Q: How does an antibody cover a greasy patch of strands while also satisfying the polar and charged groups around it? That is the problem posed by this DUF302 domain-containing protein from Gammaproteobacteria.

The target sequence: MKASLKSLSDNIAQANDLFYLNNKSLDTVIGIMDKSLRKQGMQAEAISIDCVPLNKKIVFLLHDAKPDQADIAFGNKAGDINSTRQISLSELTVPVILTFMQEYFT

The starting antibody Fv: VH: QVQLVQSGAEVKKPGASVKVSCKAFGYTFTDYAIHWVRQAPGQGLEWVGWILPENGGTNYAQKFQGRVTMTRDTSISTAYMELSRLRSDDTAVYYCARTAGFLSILAIWGQGTMVTVSS VL: DIQMTQSPSSVSASVGDRVTIACRASESDIIFLNWYQQRPGKAPQLLIYAVFSLLSGVPSRFSGSGSGTDFTLTINSLQPEDFATYYCQQVQRKPYTFGGGTKLEIK

Predicted structure:
Amino acid sequence: MKASLKSLSDNIAQANDLFYLNNKSLDTVIGIMDKSLRKQGMQAEAISIDCVPLNKKIVFLLHDAKPDQADIAFGNKAGDINSTRQISLSELTVPVILTFMQEYFT
Amino acid sequence: QVQLVQSGAEVKKPGASVKVSCKAFGYTFTDYAIHWVRQAPGQGLEWVGWILPENGGTNYAQKFQGRVTMTRDTSISTAYMELSRLRSDDTAVYYCARTAGFLSILAIWGQGTMVTVSS
Amino acid sequence: DIQMTQSPSSVSASVGDRVTIACRASESDIIFLNWYQQRPGKAPQLLIYAVFSLLSGVPSRFSGSGSGTDFTLTINSLQPEDFATYYCQQVQRKPYTFGGGTKLEIK
């Protein structure tokens, strides 16, 4: 696992734990897509937060060509997108991710 | 290894319905959305809608709302698109395509099914 | 709906030429845009996703770029196998509209 993916994954996991403490009725699942995207020929890795009861999903996409930033899609399981953000990885901290989760899932 | 195999060509009269099948091989059918895209002869590509095989959820382009129904049978890894009240301008090749995952990136395409609507 | 306008509708070029195909969106903020190649009588094949990212196995002579409303597919050093029609598609907002296509003819 690349260091940037591991660091983001750790931050997402912490934000998810904090989110659950205040939102116990919302079940969220973290998915790490590193090998699966590469098997399909994509030059990227992704981490998702899936709020299953709401059919809402946040996807953090890390392109090989843009190693210092993430493209973020706020959408659903089918791949529909409601909104997007582009943010540097250094700014994608636990409080920021938690804010994204609170704003999108609540 | 991963592929989508579609049903054969259909010839229909105006007012009839057609049901095209799309059978998935080499992957877990319920993990990926299936999109339907059509192409009239000599024309460009047009998105029809998608189905989520996991729960049967669908979304259709407004143009087809009320005439298209997408279904699936997870026991045989097959998606279906039915188009009713056919018109001559529905004559097209109909493709199914699978996403790469969570985004609407159409990575795997079926071979296409020609539907001809003529009197 | 987001309209995708491709230009040119056709282009004729020689092996070795550099070809640029343009795709313009009717709305700004598009970051998920795909490029497909379709050979005569065949299904479309994905070349590029997210504006600029090549699929593994796609020759490096293909590149994608653009932002906002203006996107391009570039083929450097055109090869005979590149004879096909090329489509852009935005996958940002439903319906997921395609450009009208660009037919590349090789002389």

A: We can compare variants, each one swap away from the parent sequence, meaning the best design so far. All structures and effects come from comparing computer predictions of the interface, not from measurements. H: and L: mark the antibody's heavy and light chains, numbered sequentially along each, and residues without a prefix belong to the target.

Q: The first step is H:alanine 107 to leucine, in CDR-H3, where alanine makes no lasting target contact. Is binding preserved?

A: Preserved and greatly improved, in the prediction, so this becomes the parent sequence. Leucine rests against Gln40 on a target helix, probably bridging a gap that alanine cannot. The gain comes despite some lost contacts, including a hydrogen bond from H:Ser104 to the Gly79 backbone.

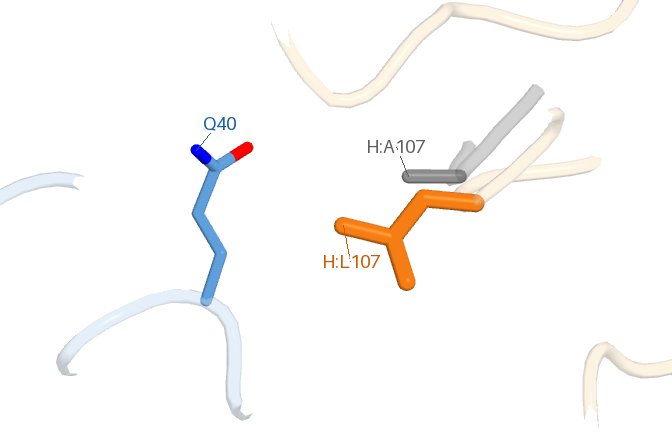
H:alanine 107 to leucine beside Gln40, with the old side chain gray, the new one orange and the target blue. Here and below, any dashes link polar atoms that lie close in one sampled model; a bond that most other predictions lack is treated as absent in the text.

Q: In CDR-L3, L:Val91 only grazes Ile81. Is L:valine 91 to isoleucine a gain-of-affinity swap?

A: Yes, predicted affinity improves, and the swap is carried forward. Isoleucine also just grazes Ile81, so the contacts do not explain the gain.

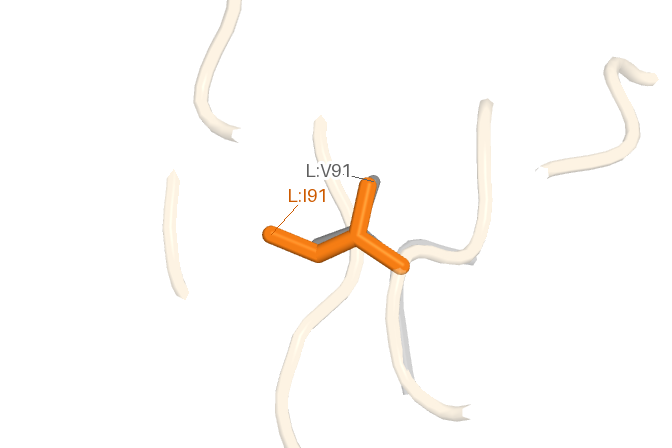
L:valine 91 to isoleucine, with no target residue close enough to draw.

Q: H:Ser104 in CDR-H3 brushes the loop residues Ala78, Gly79 and Asp80. True or false: H:serine 104 to alanine changes binding very little.

A: False; modelled binding deteriorates sharply, and serine stays. Alanine keeps only a faint touch on Gly79. The hydroxyl may suit this polar loop even without a steady hydrogen bond.

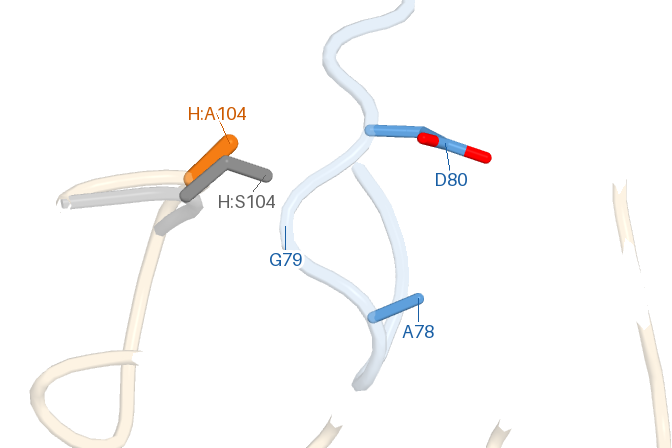
H:serine 104 to alanine, beside Ala78, Gly79 and Asp80.

Q: L:Ser56 in CDR-L2 lies against Gly41, and their backbones share a hydrogen bond. Is L:serine 56 to glycine expected to keep, gain or lose binding?

A: Likely to keep it, and the parent sequence stands. The packing goes but the hydrogen bond survives, which suggests that the main chain does the useful work here.

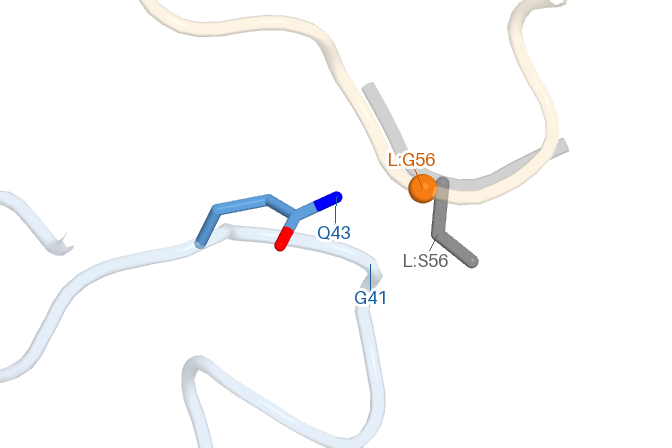
L:serine 56 to glycine, with Gly41 and Gln43.

Q: Back at H:Ser104 and its light contact with Ala78 through Asp80, does the antibody bind better with H:serine 104 to valine?

A: No, it is predicted to bind worse, so serine remains. Valine packs against Gly79, which may soften the loss relative to alanine, but neither replacement offers the loop a hydroxyl.

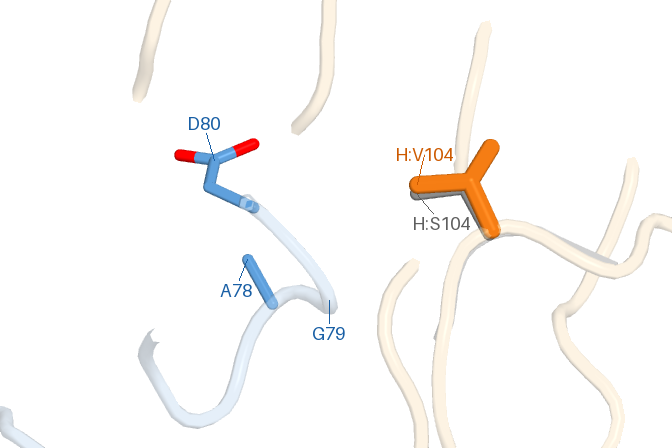
H:serine 104 to valine, beside Ala78, Gly79 and Asp80.

Q: L:Gln92 in CDR-L3 hydrogen-bonds to Thr84 on a target strand. Is binding preserved with L:glutamine 92 to leucine?

A: No, computed binding is reduced, and the swap is dropped. Leucine only skims Ile81, and its side chain cannot hydrogen-bond. Losing the link to Thr84 seems to outweigh new packing between L:Phe32 and Asp71.

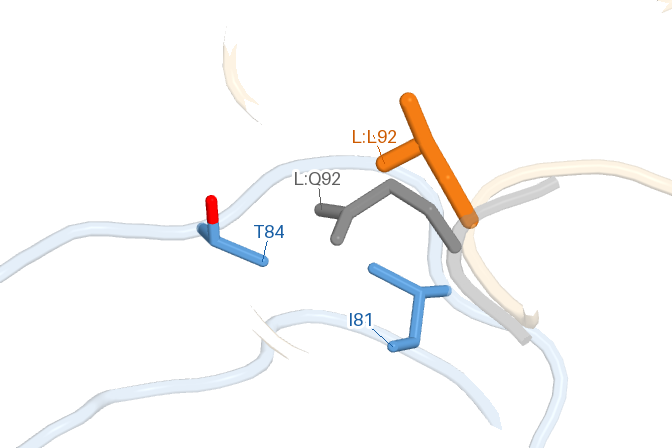
L:glutamine 92 to leucine, near Ile81 and Thr84.

Q: In the same loop, L:Tyr96 hydrogen-bonds to Asp80. Does L:tyrosine 96 to serine raise affinity?

A: No, predicted affinity is about unchanged, and tyrosine stays. Serine has no stable target contact, and the salt bridge from L:Lys94 to Asp80 also goes. The heavy chain may compensate: H:Ala33 packs against Ala78, while H:His35 and H:Ser104 gain hydrogen bonds to the backbones of Ala78 and Gly79, respectively.

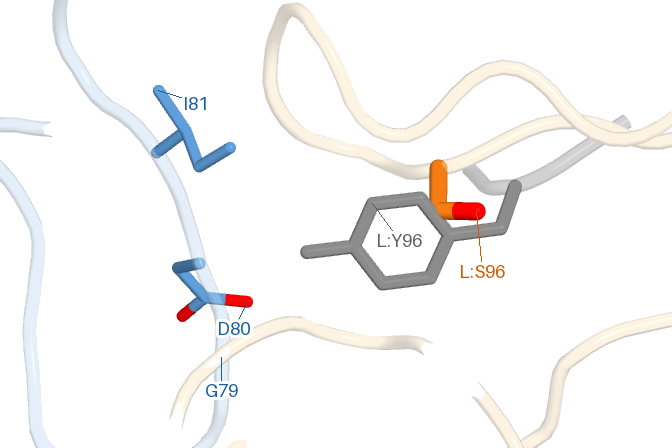
L:tyrosine 96 to serine, with Gly79, Asp80 and Ile81.

Q: The framework residue L:Tyr49 leans on Met42 and hydrogen-bonds to the Gln43 backbone. True or false: L:tyrosine 49 to asparagine makes little difference to binding.

A: True, as modelled, and the parent sequence is unchanged. Asparagine still meets Met42, but the hydrogen bond disappears, as does packing of H:Ala100 on Met42 and L:Leu55 on Gly41. The contacts leave it unclear why this costs so little.

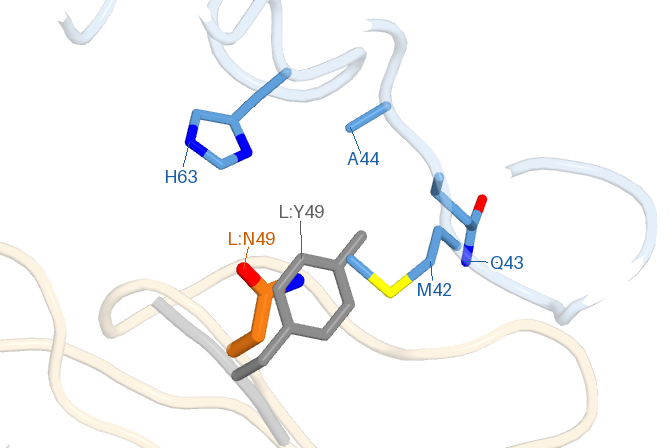
L:tyrosine 49 to asparagine, among Met42, Gln43, Ala44 and His63.

Q: H:Ala100 in CDR-H3 touches Met42 and uses its own backbone to hydrogen-bond to Gln40. Is binding better with H:alanine 100 to asparagine?

A: Yes, it is predicted to be better, and asparagine joins the parent sequence. Both contacts persist, and H:Phe102 regains packing against Ala46 that it has in the starting design. The benefit may be indirect, through how the loop sits.

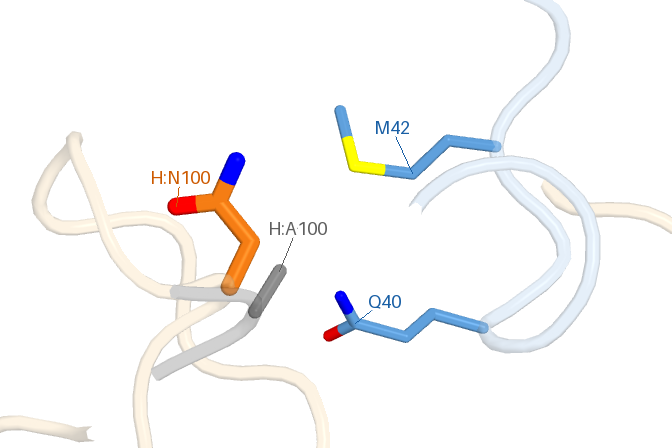
H:alanine 100 to asparagine, beside Gln40 and Met42.

Q: Nearby, H:Leu103 packs against Ile81. Does binding hold up with H:leucine 103 to phenylalanine?

A: No, it is expected to weaken, so leucine is retained. The ring reaches Val59, Leu61 and Ala73 as well as Ile81, but touching more need not mean fitting better. It may crowd a patch that H:Phe102 already occupies.

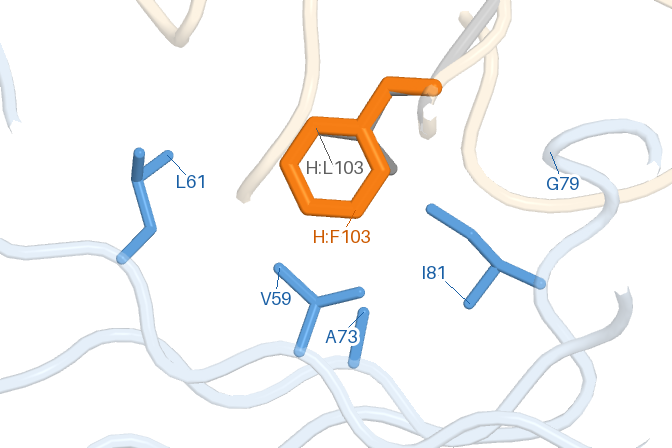
H:leucine 103 to phenylalanine, among Val59, Leu61, Ala73 and Ile81.

Q: L:Ala50 in CDR-L2 just reaches His63. Is L:alanine 50 to isoleucine a gain-of-affinity swap?

A: No, it greatly reduces predicted affinity and is set aside. Isoleucine presses against His63, while L:Ile31 loses its packing with Asp71. The branched side chain is probably too bulky here and shifts the neighboring contacts.

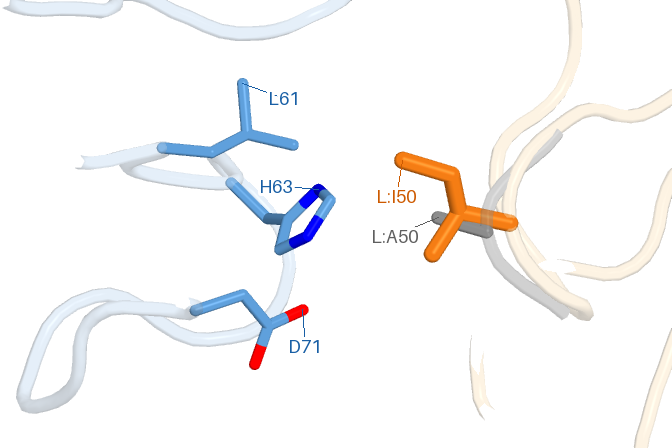
L:alanine 50 to isoleucine, with Leu61, His63 and Asp71.

Q: H:Arg98, at the base of CDR-H3, hydrogen-bonds to Gln40. True or false: H:arginine 98 to threonine hardly changes binding.

A: False; computed binding deteriorates, and arginine stays. Threonine makes no lasting target contact, although H:Tyr32 picks up a hydrogen bond to Gln40 and H:Ser104 one to Gly79. H:Asn100 loses its backbone bond to Gln40 and H:Phe102 leaves Ala46, suggesting that arginine helps seat the loop.

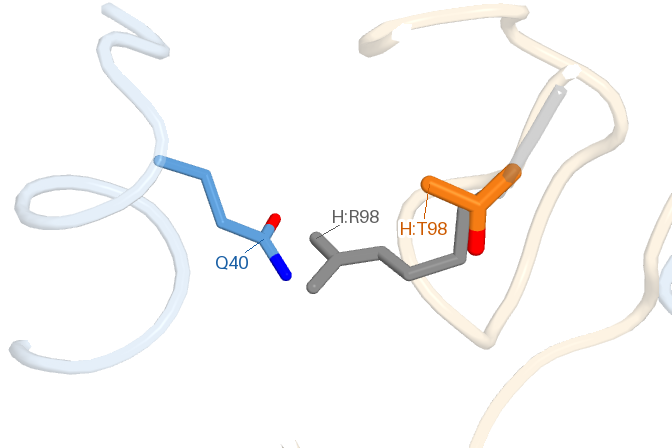
H:arginine 98 to threonine, beside Gln40.

Q: At that same partner of Gln40, should H:arginine 98 to tyrosine keep, gain or lose binding?

A: It is predicted to lose some, so it is not adopted. Tyrosine does hydrogen-bond to Gln40, and H:Ser104 again bonds to Gly79. Yet both replacements cost H:Asn100 its backbone bond to Gln40, so the geometry around that glutamine may matter more than simply reaching it.

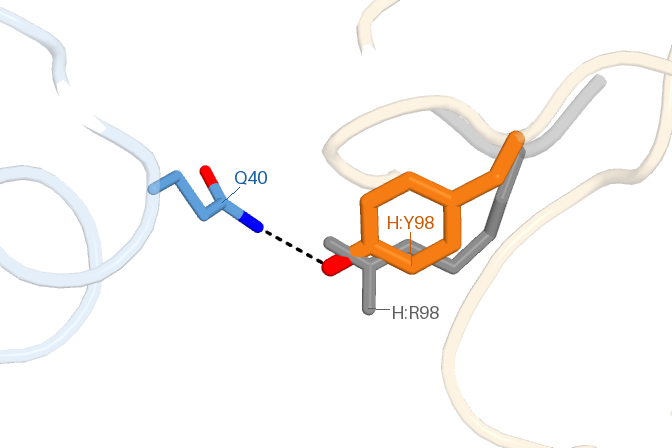
H:arginine 98 to tyrosine, beside Gln40.

Q: H:Tyr32 in CDR-H1 makes only glancing contact with Gln40. Does the antibody bind better with H:tyrosine 32 to phenylalanine?

A: No, about the same in the prediction, and tyrosine remains. Phenylalanine touches Gln40 just as lightly, so this hydroxyl appears to add little.

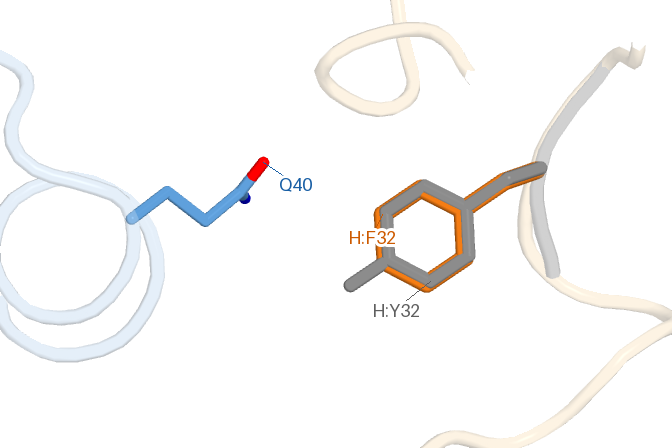
H:tyrosine 32 to phenylalanine, near Gln40.

Q: Returning to L:Gln92 and its hydrogen bond to Thr84, is binding preserved with L:glutamine 92 to glutamate?

A: Yes, modelled binding is essentially preserved, though the parent sequence keeps glutamine. Glutamate holds the bond to Thr84, while L:Ser53 gains one to His63 and H:Glu54 loses packing against Lys77. Set beside leucine, this suggests that the position needs a hydrogen-bonding group, whether neutral or acidic.

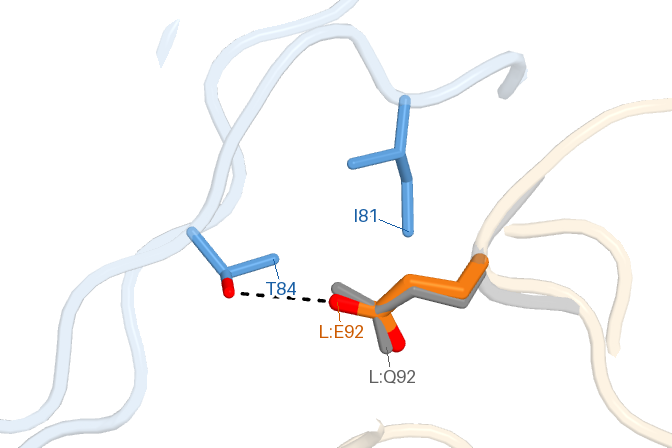
L:glutamine 92 to glutamate, near Ile81 and Thr84.

Q: Which variant ranks highest overall?

A: The one combining H:alanine 107 to leucine, L:valine 91 to isoleucine and H:alanine 100 to asparagine. It is predicted to bind far better than the start, and its interface is modelled with confidence.

Its sequence: VH: QVQLVQSGAEVKKPGASVKVSCKAFGYTFTDYAIHWVRQAPGQGLEWVGWILPENGGTNYAQKFQGRVTMTRDTSISTAYMELSRLRSDDTAVYYCARTNGFLSILLIWGQGTMVTVSS VL: DIQMTQSPSSVSASVGDRVTIACRASESDIIFLNWYQQRPGKAPQLLIYAVFSLLSGVPSRFSGSGSGTDFTLTINSLQPEDFATYYCQQIQRKPYTFGGGTKLEIK

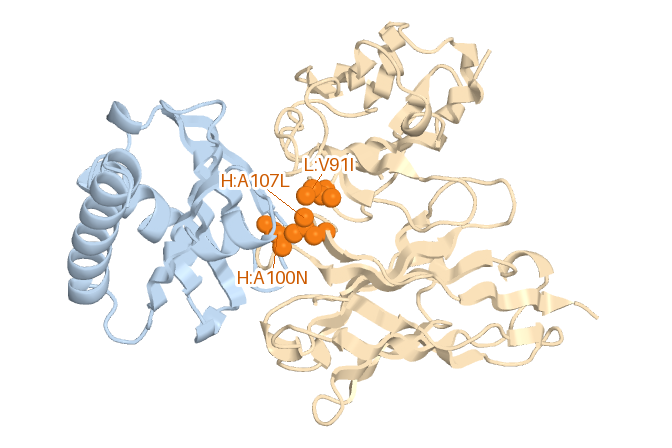
The whole final complex, with the target pale blue, the antibody pale orange and the side chains that differ from the start as orange spheres.

Q: What, then, does this target want from a binder?

A: The predictions favor a hydrophobic center with well-placed polar partners around it. H:Phe102 covers Met33, Leu37, Ala46, Val59 and Leu61, while H:Leu103 and L:Phe32 meet Ile81. At the rim, H:Trp50 and L:Lys94 engage Asp80, and H:Glu54 pairs with Lys77. Apart from H:Leu103, those roles rest on the modelled structure alone.

Around Gln40, the favored set is H:Arg98, H:Asn100 and H:Leu107, combining hydrogen bonds with nonpolar reach. The predictions also prefer isoleucine at L:91, a small hydroxyl side chain at H:104, and glutamine or glutamate at L:92 for Thr84. They tolerate the individual swaps at H:32, L:49, L:56 and L:96. They argue against extra bulk at L:50 or H:103, nonpolar replacements at H:104 or L:92, and giving up the arginine at H:98, even when the substitute makes contacts of its own.